Nanobody edits against a bacterial DUF4440 domain-containing protein

An arginine on a strand of the target, a bacterial DUF4440 domain-containing protein, meets acidic, basic and hydrophobic side chains of the starting nanobody at once. All structures and outcomes here are computed predictions, not assay measurements.

Target: MDFKTVIELEKKLLDPSVRKDSTAVDQLLDDSFIEFGTSGRTYDKKIIVERLSEEAPAVVEAYDFSAVQLAPDVIQLRFKTRRRTEDGSLTASLRSSIWKKSGQNWKMIFHQGTKTIP

Starting nanobody: QVQLQESGGGLVQTGGSLRLSCKASGRIFGIDTMAWSRQAPGKQREFVASIDVDFGPEYYSGSVKGRFTVSRDNAKETVYLQMNDLKPEDSAVYYCAAKEELSFLLLSPRYKYWGRGTQVTVSS

Co-folded model of the target and the binder:
Amino acid sequence: MDFKTVIELEKKLLDPSVRKDSTAVDQLLDDSFIEFGTSGRTYDKKIIVERLSEEAPAVVEAYDFSAVQLAPDVIQLRFKTRRRTEDGSLTASLRSSIWKKSGQNWKMIFHQGTKTIP
Amino acid sequence: QVQLQESGGGLVQTGGSLRLSCKASGRIFGIDTMAWSRQAPGKQREFVASIDVDFGPEYYSGSVKGRFTVSRDNAKETVYLQMNDLKPEDSAVYYCAAKEELSFLLLSPRYKYWGRGTQVTVSS
């Protein structure tokens, strides 16, 4: 059940309608959240939340999820994403997210993407 | 902080060929895709071709597929557009564009960096 719950939260974050809602994203990211992006840049929660309104969000397909229990309150997700640029070209990435339970709620503490062949 | 410079445009007869170049400079490490678009007078800018700068997959609009080829150099600094069997309707300003990969939550479908363009004119 927790694996399914965390996978659905990951998919929720990737939904364009959710990403337009900075309050929803703020609630799903831990305050200590760090991302190592596919470009080699680091992002923190402040940067992401501040910039959500600046971009038209892409539709992102997420698939091939697997989950690993790292600790009683820590789950790692491993999955793939595929998205289209406005011209129809594809970009694909391998992704890892770490989610930690805080009280009753799961929050993402870490994300890393690695570009791959689409 | 990425600059794009197109070159290779010119005047050519119907059926002829041209090769365009786009050189990228600046913070190019984070660029994941480079593309060519074109704009004829009074028309909207339209996609022509793109290439994944790391892995090489190419995408083409239907109007140029089979006639144009996009490619890149080994250093990933320059993207080319080989245009064969040119037609008057290919006449346009050709723009180079680039897209960088951002945070997985800030992903955009749009190209961010654009060059100044190079004119291609195909005479009858």
């Amino acid at each position: 059940m927790d694996f399914k719950t965390v996978i659905e939260l990951e998919k929720k974050l990737l939904d364009p309608s959710v990403r337009k809602d900075s309050t929803a994203v703020d609630q799903l990211l831990d305050d200590s959240f760090i991302e190592f992006g596919t470009s080699g840049r680091t992002y923190d929660k402040k940067i992401i939340v501040e910039r959500l309104s600046e971009e038209a969000p892409a539709v992102v397909e997420a698939y091939d999820f697997s989950a690993v229990q790292l600790a009683p309150d820590v789950i790692q997700l491993r999955f793939k994403t595929r998205r289209r640029t406005e011209d129809g070209s594809l970009t694909a990435s391998l992704r890892s997210s770490i989610w930690k339970k805080s009280g009753q709620n799961w929050k993402m503490i870490f994300h890393q993407g690695t570009k791959t062949i689409p | 902080q990425v600059q794009l410079q197109e070159s290779g445009g010119g005047l050519v007869q119907t059926g002829g060929s041209l090769r365009l170049s786009c050189k990228a400079s600046g913070r190019i490490f984070g660029i994941d895709t480079m593309a060519w678009s074109r704009q004829a007078p009074g028309k909207q800018r339209e996609f022509v071709a793109s290439i994944d700068v790391d892995f090489g997959p190419e995408y083409y609009s239907g109007s140029v597929k089979g006639r144009f080829t996009v490619s890149r150099d080994n250093a990933k600094e320059t993207v080319y557009l080989q245009m064969n069997d040119l037609k008057p309707e290919d006449s346009a300003v050709y723009y180079c564009a680039a897209k960088e990969e951002l945070s997985f939550l800030l992903l955009s479908p749009r190209y961010k960096y654009w060059g100044r363009g190079t004119q291609v004119t195909v005479s009858s």

Numbering is sequential along each chain, not by an antibody scheme. Edited residues belong to the binder, and the residues they touch belong to the target.

Trial 1 makes Pro57Leu in CDR2, where proline has no stable contact, and Pro109Asp in CDR3, where it touches Ala58 and the Glu86 backbone. The design ranks higher, and both edits are kept. Leu57 packs against target Pro118 and Asp109 forms a salt bridge with target Arg83; either may explain the gain.

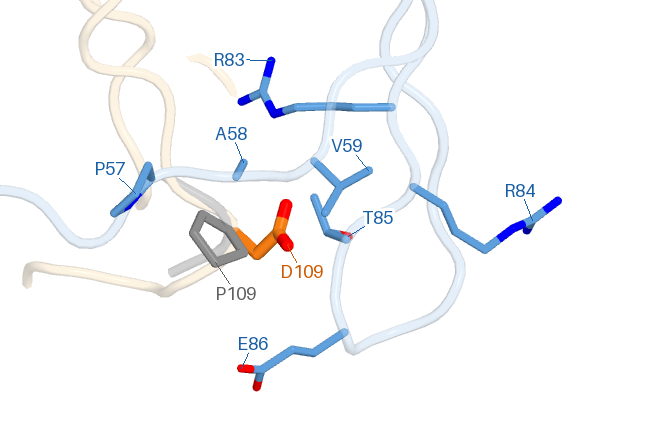
Pro109Asp (old side chain gray, new orange) beside target Arg83, Thr85 and Glu86 (blue). These views use one predicted model apiece and draw its polar contacts as dashes; the discussion ignores those that don't recur across predictions.

Trial 2 pairs Gly30Thr in CDR1, at a glycine grazing Ser39, with Leu105Val in CDR3, at a leucine against Leu13, Arg19, Leu29 and Ile48. Predicted affinity falls. Thr30 reaches Arg41, but Val105 loses Leu13 and Leu29, suggesting it is too short for this hydrophobic patch.

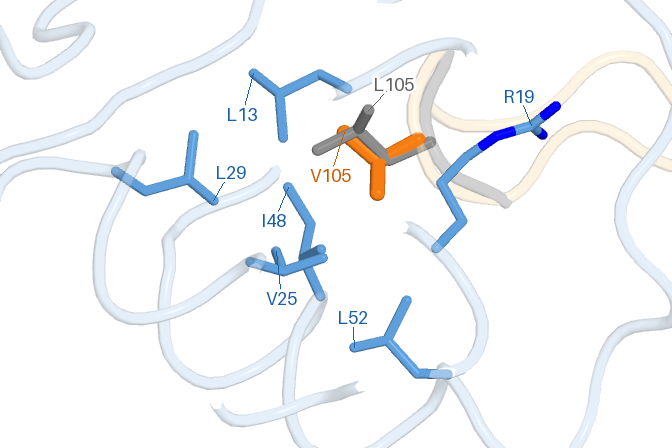
Leu105Val with target Leu13, Arg19, Leu29 and Ile48.

Trial 3 combines Tyr59Asn, Lys99Asn, Ser103Trp and Tyr111His, whose original residues respectively touch Ser89, approach Arg83, and hydrogen-bond to Glu35 and Asp87. It ranks far worse. No reliable pose emerges, so contacts cannot explain why.

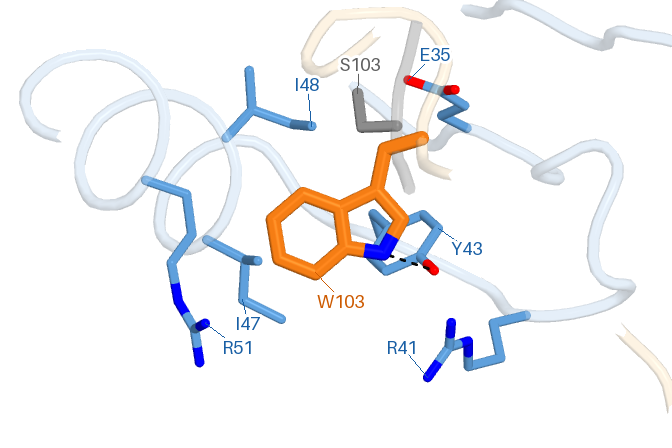
Ser103Trp with target Glu35, Tyr43 and Ile48.

Trial 4 makes Glu101Pro and Leu107Phe in CDR3, where glutamate pairs with Arg83 and leucine touches Ala58 and Arg83. The combination is predicted to be neutral and is not kept. Phe107 adds packing against Arg19, Glu55 and Val60, perhaps offsetting the lost salt bridge.

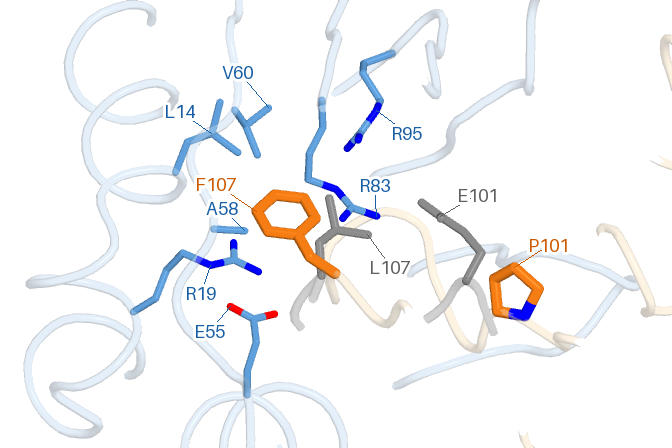
Leu107Phe and Glu101Pro with target Ala58, Val60 and Arg83.

Trial 5 tests Leu105Trp, in the patch around target Leu13, and Ser108Asp, at a serine bonded to the target Ala56 backbone. The modelled interface deteriorates. Trp105 still packs widely, while Asp108 loses the hydrogen bond and only grazes Arg83. Either the added bulk or the lost bond could be responsible.

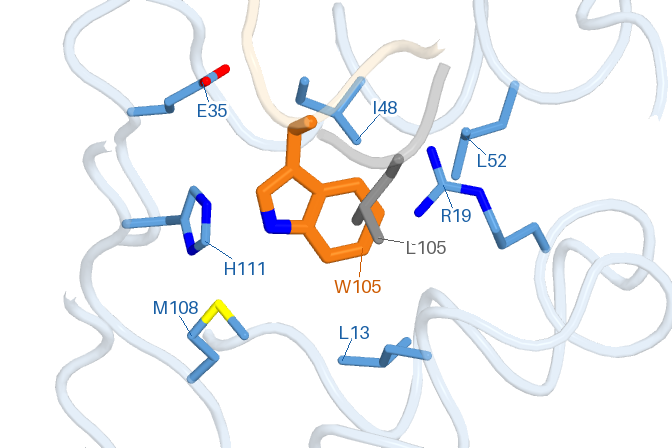
Leu105Trp with target Leu13, Arg19, Ile48 and His111.

Trial 6 makes Phe55Ala in CDR2, whose ring covers Lys115, Thr116 and Ile117, and Tyr111Phe, at a tyrosine hydrogen-bonded to Asp87. The design ranks lower. Ala55 makes no lasting contact, and Phe111 stays against Asp87 without that bond. Both losses plausibly matter.

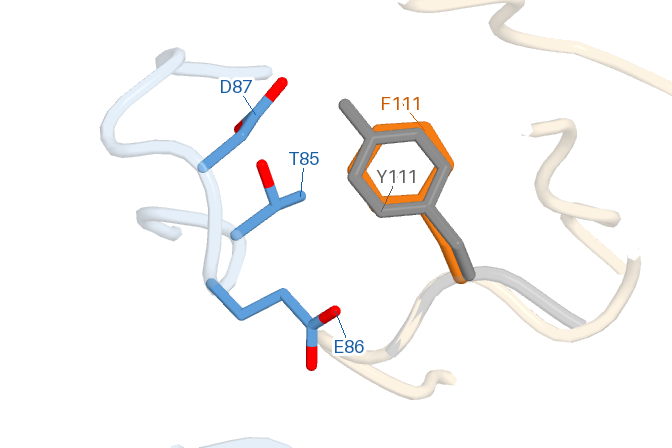
Tyr111Phe with target Thr85, Glu86 and Asp87.

Trial 7 repeats Glu101Pro and Leu107Phe, both at Arg83 contacts, adding Lys99Arg and Ser103Gly. Lys99 sits near the like-charged Arg83, and Ser103 touches Glu35, Tyr43 and Ile48. Predicted affinity rises, and all four edits enter the best design so far. The pose shifts: the backbones of binder Pro101 and Leu102 bond to Thr38, and Phe107 lies against Ala58, Val60 and Arg83. Given trial 4, the gain needs at least one added edit; glycine may let the loop settle against the target strand.

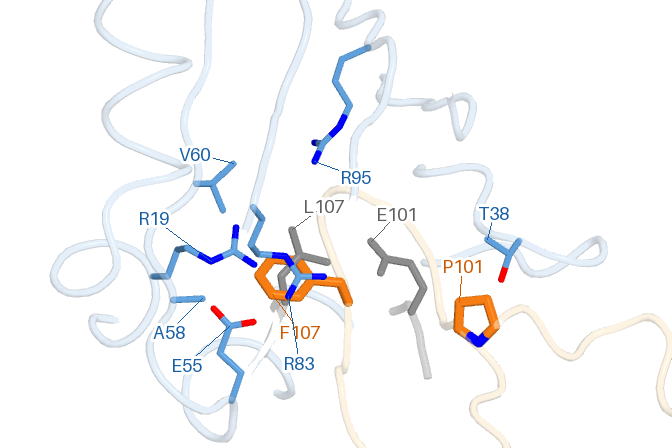
Leu107Phe and Glu101Pro with target Thr38, Val60 and Arg83.

Trial 8 makes Phe29Ser, at a CDR1 residue now without stable contacts, and Gly103Ser, at a glycine lightly touching Glu35, Gly37, Thr38 and Tyr43. The pair is predicted to be deleterious. Serine regains its Glu35 hydrogen bond, but binder Leu102 loses its bonds to Thr38, suggesting that even a small side chain disturbs the backbone fit.

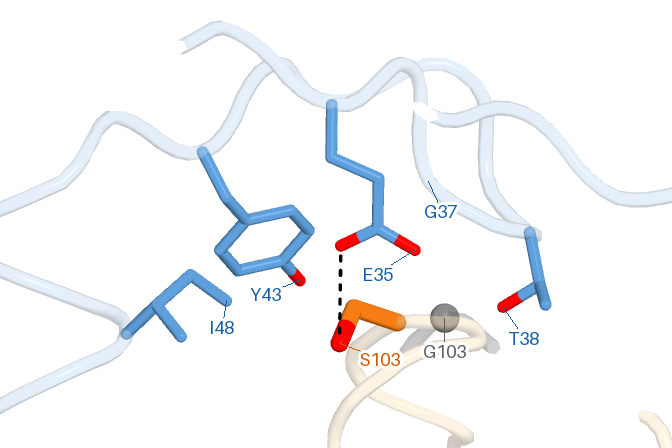
Gly103Ser with target Glu35, Thr38 and Tyr43.

Trial 9 applies the reversions Pro101Glu, at a Thr38 contact, and Asp109Pro, at the Arg83 salt bridge. Predicted affinity falls sharply. Glu101 pairs with Arg83, but Pro109 only brushes the target and binder Leu102 loses hydrogen bonds. Pairing with Arg83 from another position apparently does not compensate.

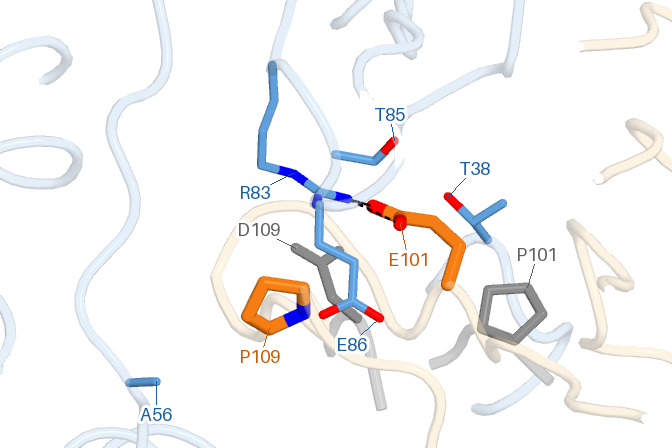
Pro101Glu and Asp109Pro with target Thr38, Arg83 and Glu86.

Trial 10 changes two residues that touch Arg83, through Phe107Leu and Asp109Tyr. It ranks far lower. Leu107 moves to Arg19 and Glu55, and Tyr109 rests against Arg83 without balancing its charge. The lost salt bridge and lost backbone bonds to target Thr38 are likely costs.

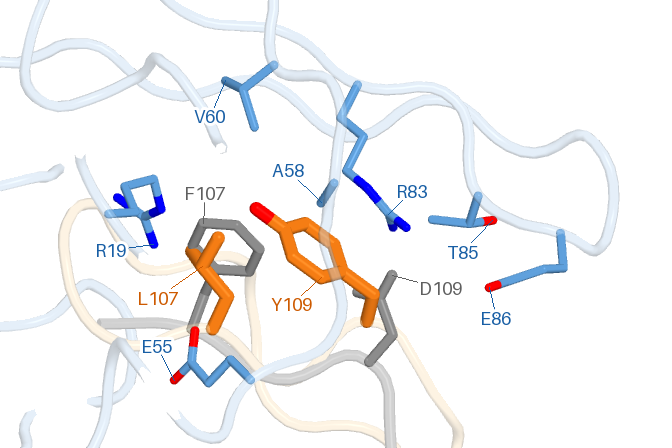
Phe107Leu and Asp109Tyr with target Arg19, Val60 and Arg83.

Trial 11 makes Phe104Ala and Phe107Ala. The first ring lies against Thr38, Ser93, Arg95, Gly113 and Thr114, the second against Ala58, Val60 and Arg83. The modelled interface deteriorates. Ala104 keeps its backbone bonds to Glu35 and Arg95, but most packing at both positions disappears, which probably accounts for the decline.

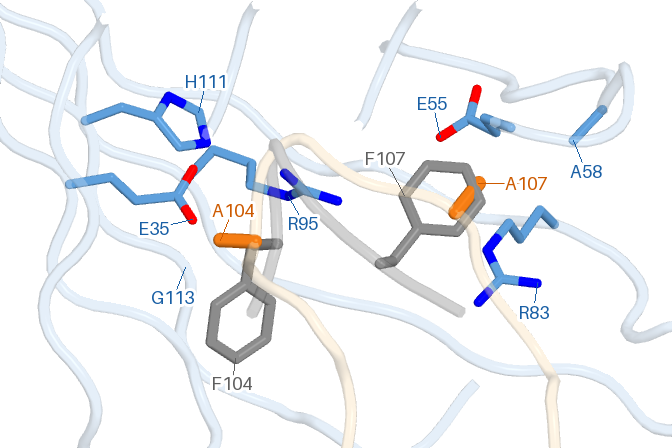
Phe104Ala and Phe107Ala with target Glu35, Arg83 and Arg95.

Trial 12 combines Phe55His and Tyr59Arg, at contacts with Ile117 and Ser89 respectively, with Gly103Val and Phe104Val, both beside target Thr38. The set is predicted to be strongly deleterious. The pose is too uncertain to single out a cause.

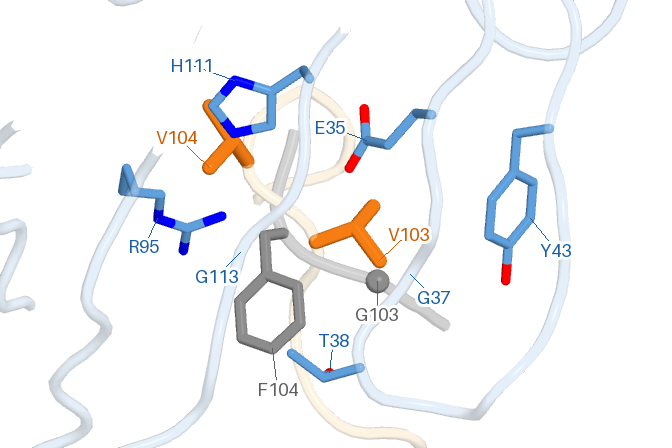
Phe104Val and Gly103Val with target Glu35, Thr38 and Arg95.

Trial 13 makes Asp54Asn and Asp109Glu, at salt bridges to Lys115 and Arg83, Gly103Ser beside target Thr38, and Leu106Phe, at a leucine against Tyr43, Ile48 and Arg51. It ranks far worse. Glu109 keeps its bridge, but neutral Asn54 cannot, Phe106 slides toward Leu52, and binder Leu102 loses its backbone pairing with Thr38. Several losses may add up.

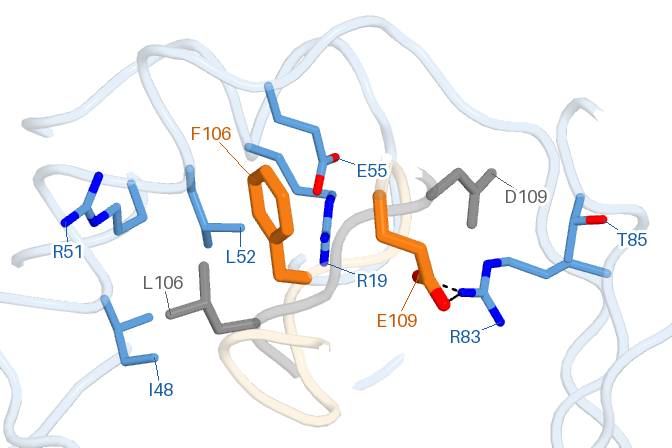
Leu106Phe and Asp109Glu with target Arg51, Leu52 and Arg83.

Trial 14 introduces Pro101Phe and Leu102Tyr where both backbones bond to Thr38. Predicted affinity falls steeply. Phe101 touches Thr38 and Lys115, while Tyr102 leaves Thr38 and Tyr43 for glancing contacts around Ser93. Two aromatic rings seem to displace this stretch of the loop.

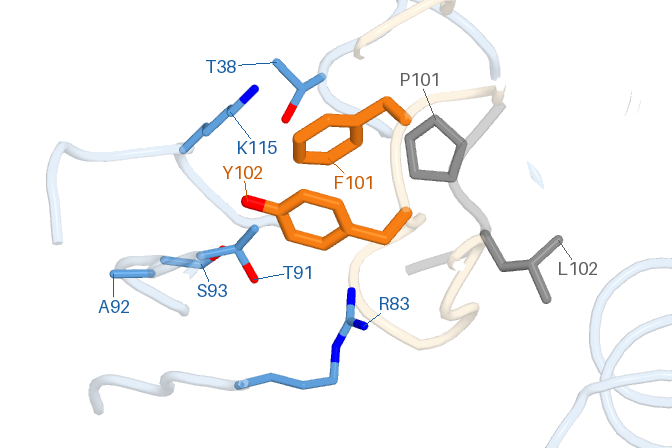
Leu102Tyr and Pro101Phe with target Thr38, Ser93 and Lys115, the old binder overlaid on the new pose.

Trial 15 makes Phe55Trp, at the ring covering Lys115 through Ile117, and Phe104Val, at the ring lying across the target strands. The modelled interface deteriorates markedly. Trp55 loses Lys115, Val104 loses Ser93 and Thr114, and backbone bonds to target Thr38 break. Poorer shape matching at either position could explain this.

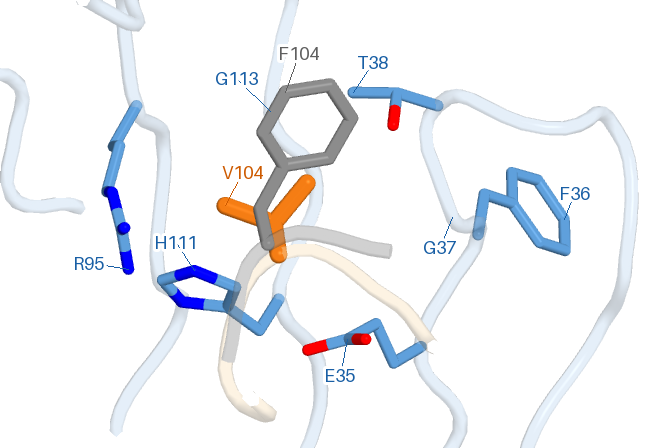
Phe104Val with target Thr38, Arg95, His111 and Gly113.

Trial 16 makes Gly56Ala in CDR2 and Lys112Asn in CDR3, where neither residue has a stable contact. The design ranks better, and both edits are kept. The new residues also lack contacts, although binder Asp32 gains a salt bridge with Lys115. The benefit may be indirect, through loop shape or reduced positive charge.

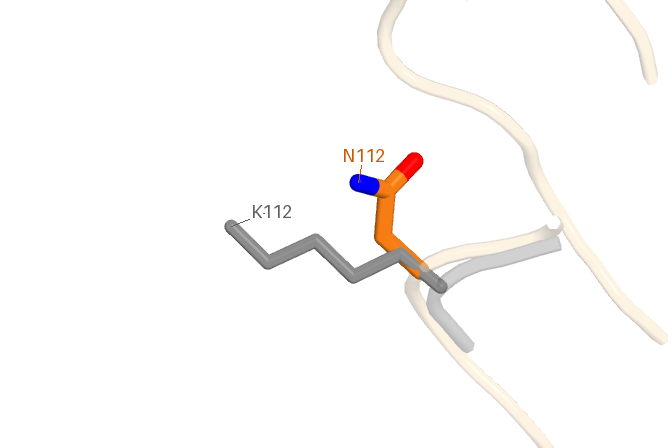
Lys112Asn, with no target residue near enough to draw.

Trial 17 tests Pro101Asp, at a Thr38 contact, and Phe104Tyr, at the ring touching Ser93, Arg95 and Gly113 through Lys115. It ranks far lower than the best design so far. Asp101 bonds to Thr38 and Tyr104 relocates to bond with Glu10, while binder Leu102 loses its Thr38 bonds. The new polar contacts appear to come at the expense of backbone pairing.

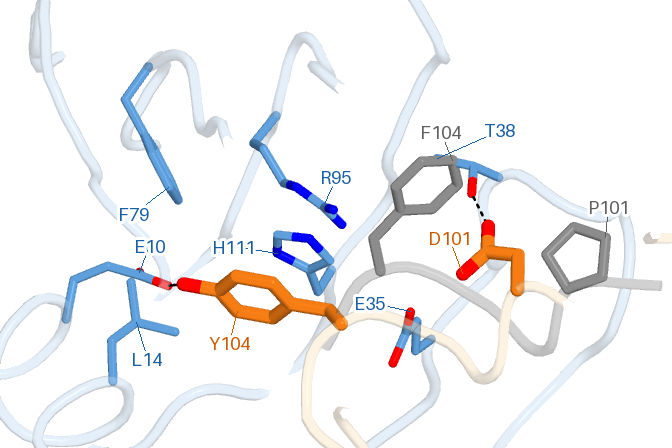
Phe104Tyr and Pro101Asp with target Glu10, Thr38 and Arg95.

The best design overall comes from trial 16 and carries Gly56Ala, Pro57Leu, Lys99Arg, Glu101Pro, Ser103Gly, Leu107Phe, Pro109Asp and Lys112Asn. It ranks far higher than the start, with a confidently predicted interface.

Final nanobody: QVQLQESGGGLVQTGGSLRLSCKASGRIFGIDTMAWSRQAPGKQREFVASIDVDFALEYYSGSVKGRFTVSRDNAKETVYLQMNDLKPEDSAVYYCAAREPLGFLLFSDRYNYWGRGTQVTVSS

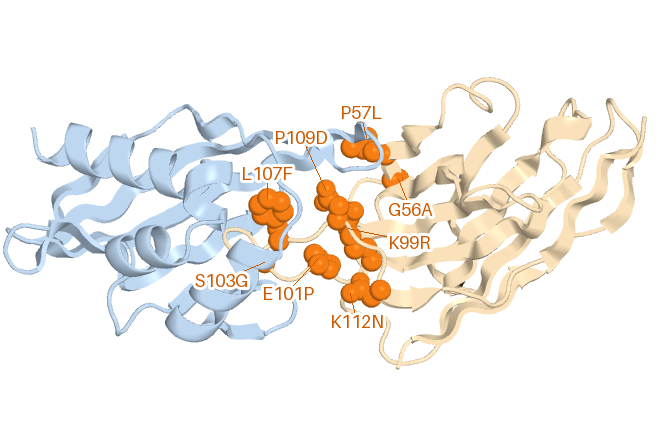
The final complex, with the target pale blue, the binder pale orange and side chains that differ from the start as orange spheres.

The predictions favor a CDR3 whose backbone hydrogen-bonds to target Glu35, Thr38 and Tyr43, with Pro101, Leu102 and Gly103 shaping the loop. Binder Phe104 covers the strands, Leu105 and Leu106 supply medium-sized hydrophobic groups near target Ile48, and Phe107 and Asp109 meet target Arg83 with a ring and an opposite charge. Around target Lys115, the models favor binder Phe55 and aspartates at 32, 52 and 54, while binder Tyr111 bonds to Asp87. Because edits came in groups, these individual preferences are inferences. The predictions disfavor adding a side chain at 103, placing aromatic rings at 101 and 102, replacing the phenylalanines at 55, 104 or 107, resizing the leucines at 105 and 106, and removing the charge at 109.